Side-chain replacements in a nanobody against FliL

A proline, with its rigid, nonpolar ring, sits in a loop just beyond a helix of FliL, a bacterial protein associated with the flagellar basal body. The surface around it combines helix ends, leucines and polar side chains, and is the target site for the nanobody variants compared here. Every structure and outcome is a computational prediction, judged at the interface, rather than a measurement.

Target sequence: MTFTSSFTRIRCLLPAILLTVCASPLLPAQEAPSHLANATVLVIRHAEKPAKGATLTAEGTARAEKYAHYFSPFLADGTSITLNALYAGADSAESVRPRLTLEPLSRATGLVLNTQFSTGDPEKLAQALVAEPHGDHVLIAWRHKKIPALLNALGADSAHLLPDGTWPDAVYDWVIFLHFNAAGRVDQQRLIHEPTPLP

Starting nanobody: EVQLVESGGGVVQPGGSLRLSCAASGFIFSILAMYWYRQAAGIERELIASITTNGNAIYVKSVKGRFTISRDNSENTMYLQMNSLRAEDTGLYYCATNAPARGQTRNREHWGQGTLVTVSS

Computed backbone of the complex, before any changes:
Amino acid sequence: MTFTSSFTRIRCLLPAILLTVCASPLLPAQEAPSHLANATVLVIRHAEKPAKGATLTAEGTARAEKYAHYFSPFLADGTSITLNALYAGADSAESVRPRLTLEPLSRATGLVLNTQFSTGDPEKLAQALVAEPHGDHVLIAWRHKKIPALLNALGADSAHLLPDGTWPDAVYDWVIFLHFNAAGRVDQQRLIHEPTPLP
Amino acid sequence: EVQLVESGGGVVQPGGSLRLSCAASGFIFSILAMYWYRQAAGIERELIASITTNGNAIYVKSVKGRFTISRDNSENTMYLQMNSLRAEDTGLYYCATNAPARGQTRNREHWGQGTLVTVSS
């Protein structure tokens, strides 16, 4: 008699073997893992802005040029981080500075610079980092007033990380360091001060 | 198809020298940064040197002053000159790069097969 179980498939008769379909729930392949699992995400503000205009000051341009070296690779506490992905807040009528901040690094490394996400929509970037592959080491350049929301969307604690929960208007030389565990949750968050001068 | 092929590994006494080569094909070599990694037995791969598209080189502390990374864009080849070799430099040496997938905005890691360096007395 051939085991068909066509009308009783839900029961897995002779159950030891035929109920071996009970082993199917042990297969993890059905749920897509977070692409932030085991990742490191670095967050910076765009480089120095002028009093008016959408671009960088001379100081900001110099900072962006030095970032081509400072982030390729990024050296943190004896650990070297070779970047896999670059994200910059999308151009707007008011600012193209996130893109300009990372363009020298993009040229020096050959890494494609993703500019698809508005700084006003940090949740969309965070969702994309969960949903889509990007490699383990990510750098994001953003607008400082929106960095706390971006950090919170990534599951970090911006209130603890930043003084008074904010990125000060005059500060351009911080690196937020986030590490994500195997479950895709932040397990380390640090505020790193860039050296003065940048090497 | 991206290919990275290391060569120049071998057996050398402490204090000796070796020169590794990484021959690259299947992408525009001159527009990508290149990397040397090494892997000792039982240890994860570690970055040891990187070189940008315009030739700027960075080294980890353990090799700085002893190793020199260079590139020849006309030959699509990266090099690692290793001097004053030590027993702890023994391992499998890989070249690597990050290149965008064709028609995509996503970068992808590419690795060679590795070349073995053994430093023994």
């Amino acid at each position: 008699m051939t085991f068909t179980s066509s009308f009783t498939r839900i029961r897995c008769l002779l159950p030891a073997i035929l109920l071996t379909v009970c082993a199917s729930p042990l297969l993890p392949a059905q749920e897509a893992p977070s692409h932030l699992a085991n990742a490191t995400v670095l967050v910076i503000r765009h480089a120095e802005k002028p009093a008016k205009g959408a671009t960088l000051t001379a100081e900001g341009t110099a900072r962006a040029e030095k970032y081509a070296h400072y982030f390729s690779p990024f050296l943190a506490d004896g650990t070297s981080i070779t970047l896999n992905a670059l994200y910059a807040g999308a151009d707007s009528a008011e600012s193209v500075r996130p893109r300009l901040t990372l363009e020298p690094l993009s040229r020096a490394t050959g890494l494609v610079l993703n500019t698809q996400f508005s700084t006003g929509d940090p949740e969309k970037l965070a969702q994309a980092l969960v949903a889509e592959p990007h490699g383990d080491h990510v750098l994001i350049a953003w607008r400082h007033k929106k960095i706390p929301a971006l950090l919170n969307a990534l599951g970090a604690d911006s209130a603890h990380l930043l003084p008074d929960g904010t990125w000060p208007d005059a500060v351009y030389d911080w690196v937020i360091f986030l590490h994500f565990n195997a479950a895709g949750r932040v397990d380390q968050q640090r505020l790193i001060h860039e050296p003065t001068p940048l090497p | 198809e991206v290919q990275l092929v290391e060569s120049g590994g071998g057996v050398v006494q402490p204090g000796g020298s070796l020169r590794l080569s990484c021959a690259a094909s299947g992408f525009i070599f001159s527009i990508l940064a290149m990397y040397w990694y090494r892997q000792a037995a039982g240890i994860e791969r570690e970055l040891i040197a990187s070189i940008t598209t315009n030739g700027n080189a960075i080294y980890v502390k353990s090799v700085k002053g002893r190793f020199t990374i260079s590139r020849d864009n006309s030959e699509n080849t990266m090099y690692l000159q290793m001097n004053s070799l030590r027993a702890e430099d023994t391992g499998l040496y890989y070249c690597a790069t990050n290149a965008p997938a064709r028609g995509q905005t996503r970068n992808r890691e590419h690795w060679g097969q590795g070349t073995l360096v053994t430093v023994s007395s």

Each step makes one or two replacements in the template, meaning the best binder so far, and compares the result with it. Replacements always refer to the nanobody, whose binding loops are called CDR1, CDR2 and CDR3.

The first step combines I31Q in CDR1 with I58K in CDR2. The starting design cannot be placed reliably on FliL, so neither isoleucine has contacts to describe. The modelled interaction gets much stronger, and this variant becomes the template. Binder K58 hydrogen-bonds to the backbone of target H69, Y70 and P73 and lies against H69, P73 and L75, while binder Q31 only grazes target T109 and G110. Lysine plausibly suits a helix end, where backbone carbonyls are free to accept hydrogen bonds, though this step cannot divide the credit between the replacements.

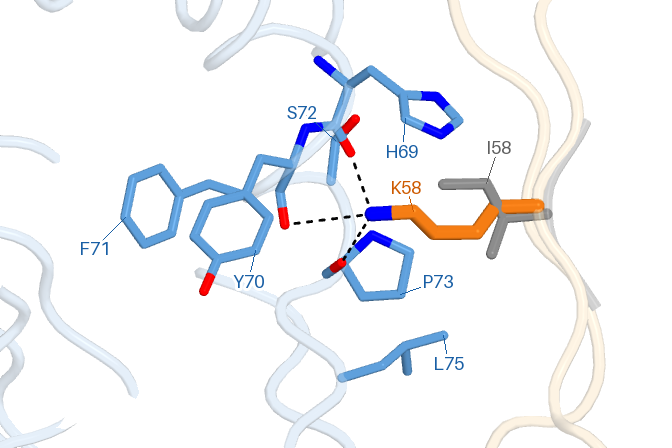
I58K beside target H69, Y70, P73 and L75, with the old side chain in gray, the new one in orange and the target's residues in blue. These views use one predicted model apiece and draw its polar contacts as dashes; the text counts only contacts that most of the models share.

The second step pairs A33R in CDR1 with Y59F in CDR2. Binder A33 rests against target T109, their backbones joined by a hydrogen bond, and binder Y59 just brushes target L75. The predicted interaction is far weaker, so the template stays. No reliable pose emerges. A long arginine probably cannot fit where the backbones come so close, although the loss of the tyrosine hydroxyl may also contribute.

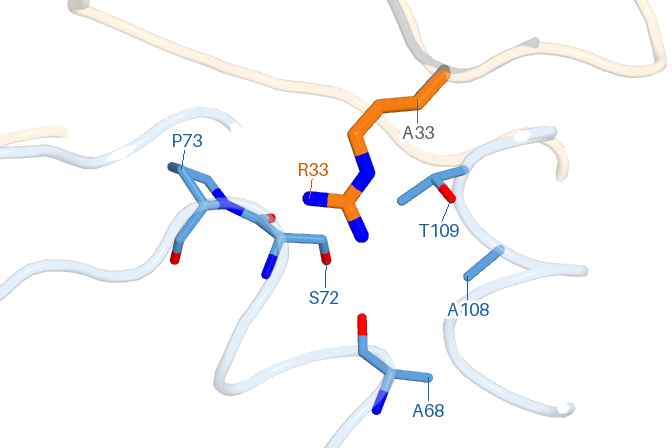
A33R, laid onto the template's pose, near target P73, A108 and T109.

Next comes N98F in CDR3, replacing an asparagine that hydrogen-bonds to target N84 and touches L111. This weakens the modelled interaction and is not kept. The phenylalanine leans on target T82 and N84, but its ring cannot supply the hydrogen bond, and binder E109 loses its own bond and packing with target N84. The new nonpolar contact apparently fails to pay for the polar ones it disrupts.

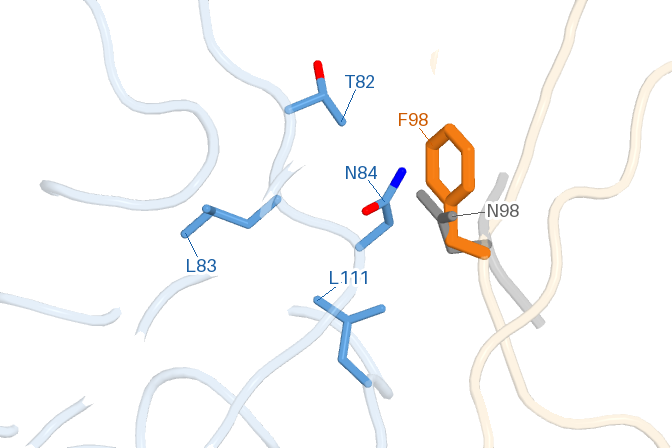
N98F among target T82, L83, N84 and L111.

The fourth step makes Y59R and E109D together. Binder Y59 has only its glancing contact with target L75, whereas E109, in CDR3, both touches target N84 and hydrogen-bonds to it. The computed interaction comes out weaker, and both replacements are dropped. Binder R59 finds no steady partner. D109 still bonds to target N84 but no longer nestles against it, and binder N98 loses its bond to the same residue. The shorter acid may unsettle this polar cluster, but its effect cannot be separated from the arginine's.

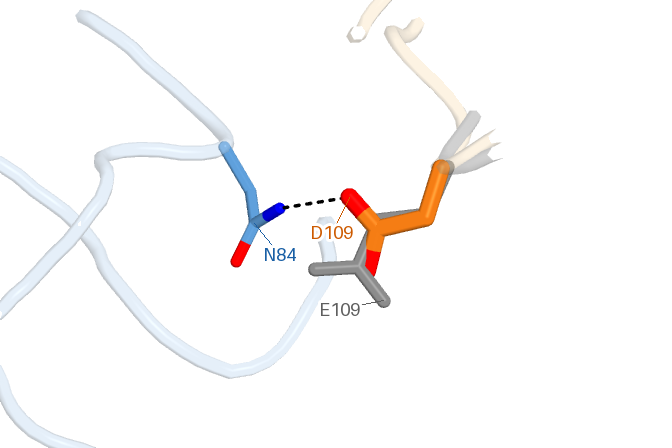
E109D next to target N84.

In the fifth step, L32F changes a CDR1 leucine that lies against target G110. The modelled interaction gets stronger, and F32 joins the template. The ring covers the same glycine, while the contacts of CDR3 shift. Binder N107 gains a hydrogen bond to the backbone of target G110 and gives up one to the backbone of N84. Binder P100 and E109 lose their packing against target V112 and N84, respectively. Glycine leaves its backbone exposed, which may suit a flat ring, though the gain could also come from the rearrangement.

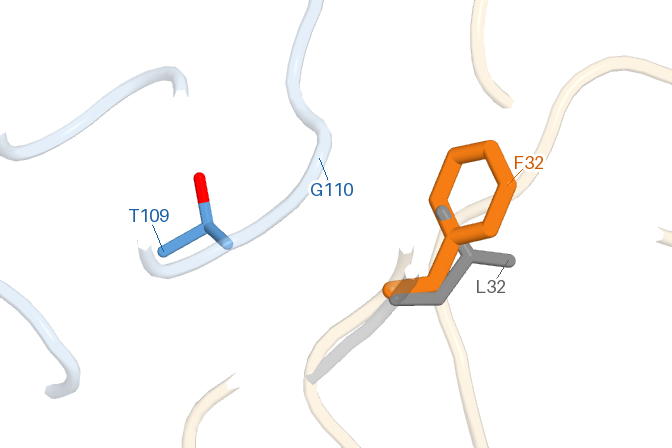
L32F alongside target T109 and G110.

The sixth step, K58S, replaces the lysine that bonds to the backbone of target H69, Y70 and P73 and reaches L75. The result is a much weaker predicted interaction, so K58 remains. Serine only skims target H69, S72 and P73, with none of those hydrogen bonds. It is polar but presumably too short to reach the acceptors. Because this replacement is made alone, it shows that the lysine matters in its own right.

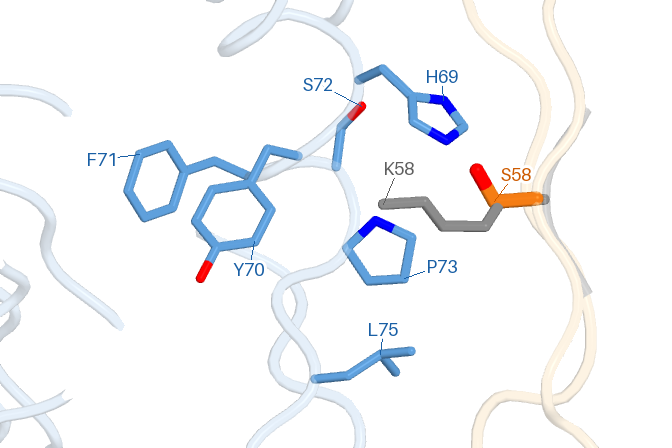
K58S with target H69, Y70, S72, P73 and L75.

The seventh step joins Q31I to R106Y in CDR3. Binder Q31 lightly touches target T109 and G110, and binder R106 rests on target P133. In the model the interaction weakens sharply, and neither is kept. I31 makes a backbone-to-backbone hydrogen bond with target G110, and Y106 contacts target P133 and H134. Elsewhere, however, binder N98 parts from target L111, and binder E109 loses its bond to target N84. These indirect losses may outweigh the local gains, and either replacement could cause them.

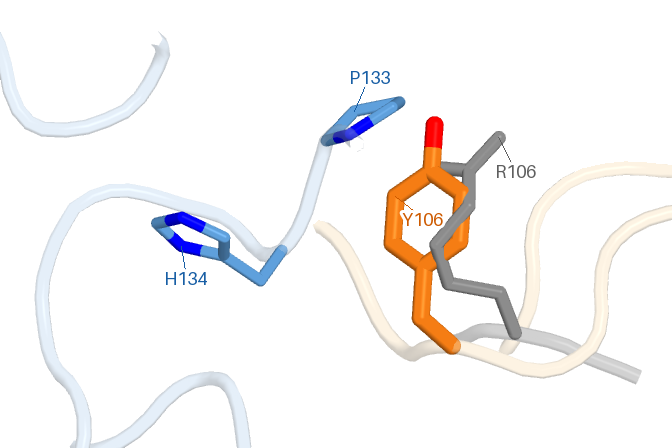
R106Y beside target P133 and H134.

With N98Y, the eighth step returns to the asparagine that bonds to target N84 and touches L111. The modelled interaction gets much weaker, leaving the template as it is. Tyrosine contacts both target residues, but despite its hydroxyl it makes no hydrogen bond to N84. Binder N107 also loses its hold on target G110, L111 and V112. As with phenylalanine, a bulky ring here seems to cost both its own position's bond and those of a neighbour.

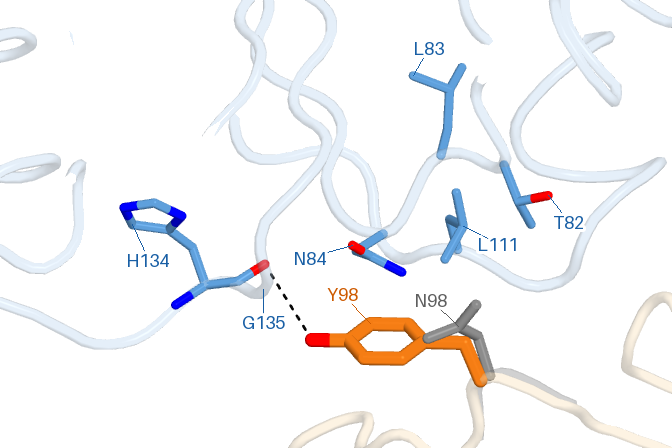
N98Y amid target T82, N84, L111 and H134.

The ninth step combines Q31S with N107L. Binder Q31 grazes target T109 and G110, while binder N107 hydrogen-bonds to the backbone of target G110 and V112 and sits against L111. Predicted binding is far weaker, and the pair is discarded. The variant has no dependable pose. Leucine is close to asparagine in size but lacks its hydrogen-bonding amide, a plausible cause, though this step alone cannot clear the serine.

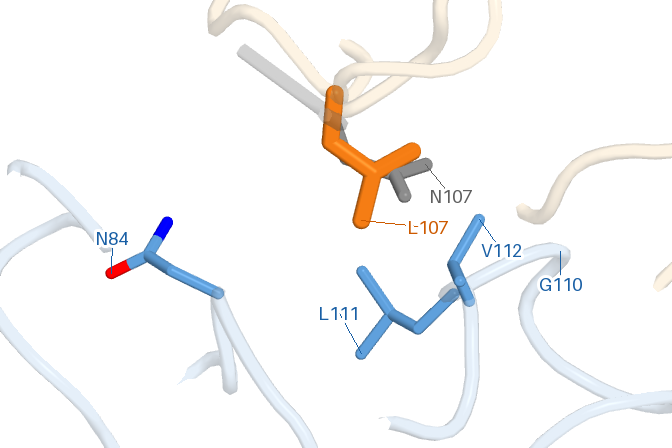
N107L, overlaid on the template's pose, with target N84, G110, L111 and V112.

The tenth step makes Q31I along with T53S in CDR2. In contrast to the lightly engaged Q31, binder T53 fits against target A108, shares a backbone hydrogen bond with it, and bonds to the backbone of target R107. The computed interaction weakens greatly, so the template keeps both residues. The variant cannot be positioned with confidence. Threonine's methyl group may help to pack and orient its hydroxyl, but isoleucine at binder position 31 also appears in the starting design and the seventh step, so the cause is unresolved.

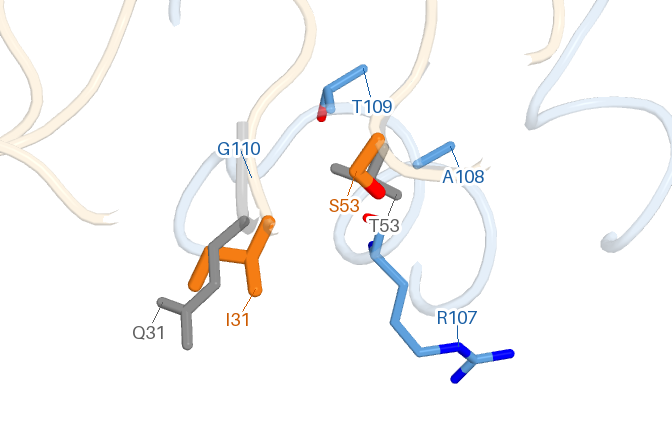
T53S and Q31I, laid onto the template's pose, along target R107, A108, T109 and G110.

In the eleventh step, N107D alone changes the asparagine that bonds to the backbone of target G110 and V112. A much weaker modelled interaction follows, and N107 is retained. No trustworthy pose is found. Aspartate has almost the same shape, but it is negatively charged and its side chain cannot donate a hydrogen bond. This suggests that the target's backbone carbonyls need a donor here.

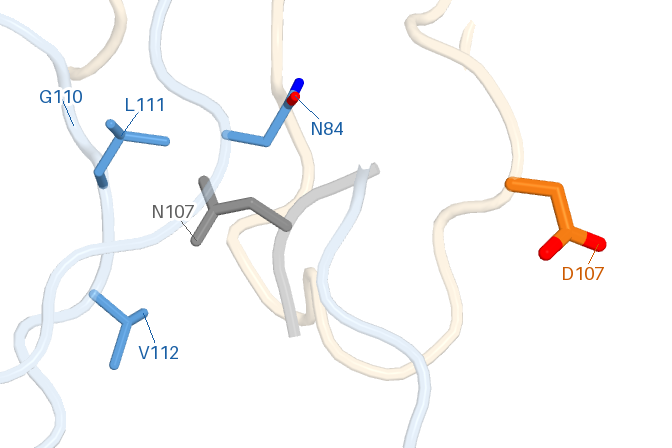
N107D, superimposed on the template's pose, near target N84, G110, L111 and V112.

The twelfth step brings together Y35D in CDR1 and Y59L. Binder Y35 leans against target T82, and binder Y59 scarcely reaches target L75. The predicted interaction gets far weaker, and neither replacement goes forward. There is no reliable pose to inspect. Trading a broad ring for a short acid could remove packing and bury a charge, although the leucine's share is unknown.

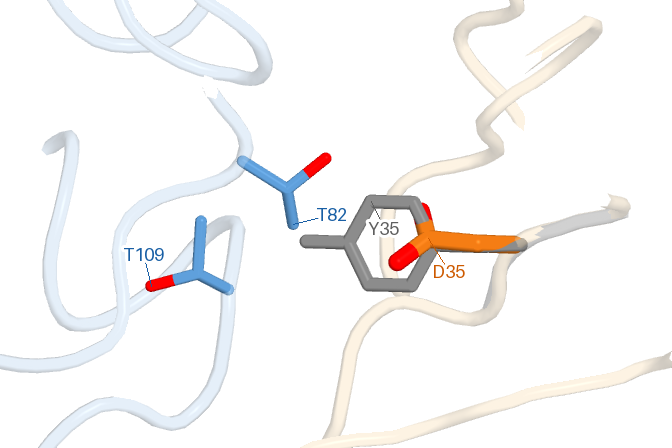
Y35D, placed on the template's pose, with target T82 and T109.

The thirteenth step, N107G, removes the side chain that lies along target G110, L111 and V112. This greatly weakens the modelled interaction, and the template is unchanged. The prediction settles on no convincing pose. Glycine may loosen CDR3, but the simplest reading covers leucine and aspartate too: none of them offers a side-chain hydrogen-bond donor.

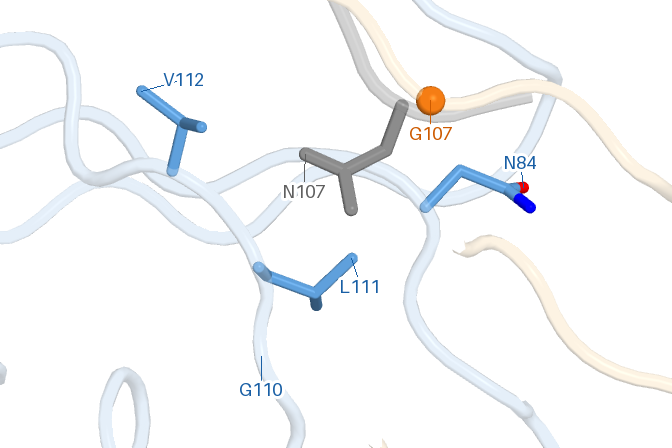
N107G, laid onto the template's pose, beside target N84, G110, L111 and V112.

The fourteenth step is N56Y, at a CDR2 asparagine with no steady target contact. The interaction grows stronger in the model, and Y56 enters the template. The tyrosine settles against target H69, while binder K58 stops packing against that histidine but keeps its hydrogen bonds. A large aromatic side chain probably reaches a surface that asparagine cannot, without having to sacrifice a bond of its own.

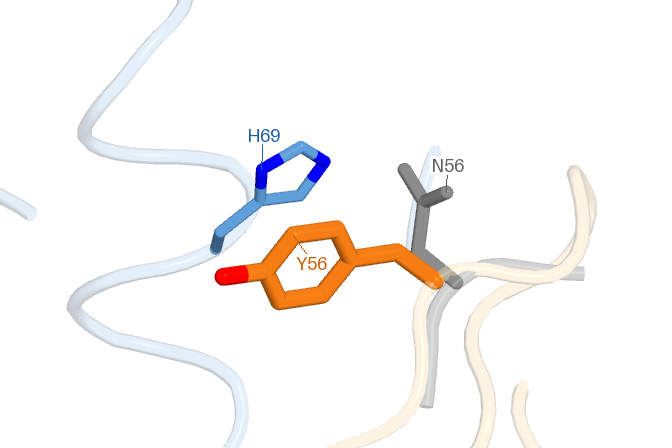
N56Y next to target H69.

The fifteenth step makes Q31S alone, at the glutamine that brushes target T109 and G110. The modelled interaction is essentially unchanged, and the template keeps Q31. Serine makes the same faint contacts, and binder S50 comes to touch target P73. The glutamine side chain therefore seems to contribute little, which points to N107L as the likelier cause of the loss in the ninth step.

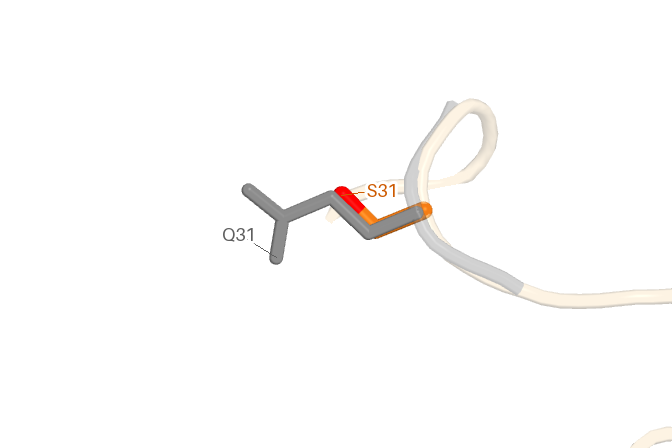
Q31S, with no target residue near enough to be drawn.

The sixteenth step couples Y56K with N98M. Binder Y56 lies against target H69, and binder N98 bonds to target N84 and touches L111. The computed interaction becomes much weaker, and both replacements are set aside. K56 has no consistent contact, while M98 still touches target L111 but makes no bond to N84. Each removes a contact that earlier steps suggest is useful, so both may contribute.

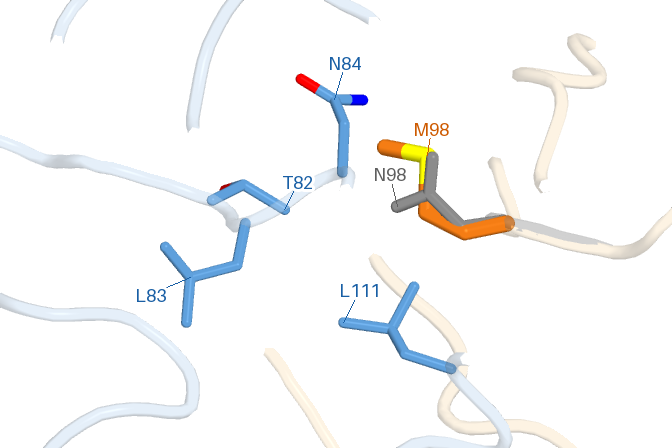
N98M among target T82, L83, N84 and L111.

The best design overall is the template from the fourteenth step. It carries I31Q, L32F, N56Y and I58K, with a confidently predicted interface and a modelled interaction far stronger than that of the start.

Its sequence: EVQLVESGGGVVQPGGSLRLSCAASGFIFSQFAMYWYRQAAGIERELIASITTNGYAKYVKSVKGRFTISRDNSENTMYLQMNSLRAEDTGLYYCATNAPARGQTRNREHWGQGTLVTVSS

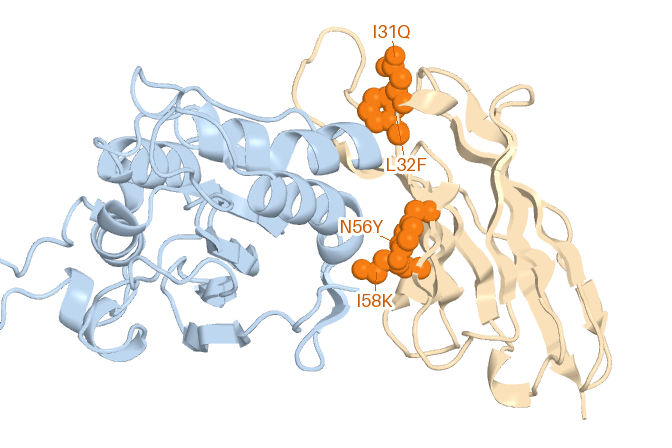
The whole final complex, with FliL in pale blue, the nanobody in pale orange and the side chains that differ from the start as orange spheres.

Against this face of FliL, the predictions favor hydrogen-bond donors that can reach exposed target backbone. Binder position 58 is best served by a long lysine reaching target H69, Y70 and P73, and binder position 107 by an asparagine facing target G110 and V112. Binder position 98 favors a compact amide that bonds to target N84, with binder E109 alongside. Aromatic rings are favored at binder positions 32 and 56, against target G110 and H69.

Other contacts support the predicted interface, though no step tests them alone. Binder A33 and T53 pair their backbones with target T109 and A108, and binder Y35 and the framework residue Y37 meet target T82. Binder L47, T52 and R106 rest against target P73, A108 and P133, respectively. Binder position 31 accepts either glutamine or serine.

In the binder, the predictions argue most clearly against shortening K58 to serine, removing the amide of N107, or placing an aromatic ring at position 98. Paired replacements also suggest caution with bulk at 33, an acid at 35 and isoleucine at 31. Added packing is favored where it leaves the main hydrogen bonds in place.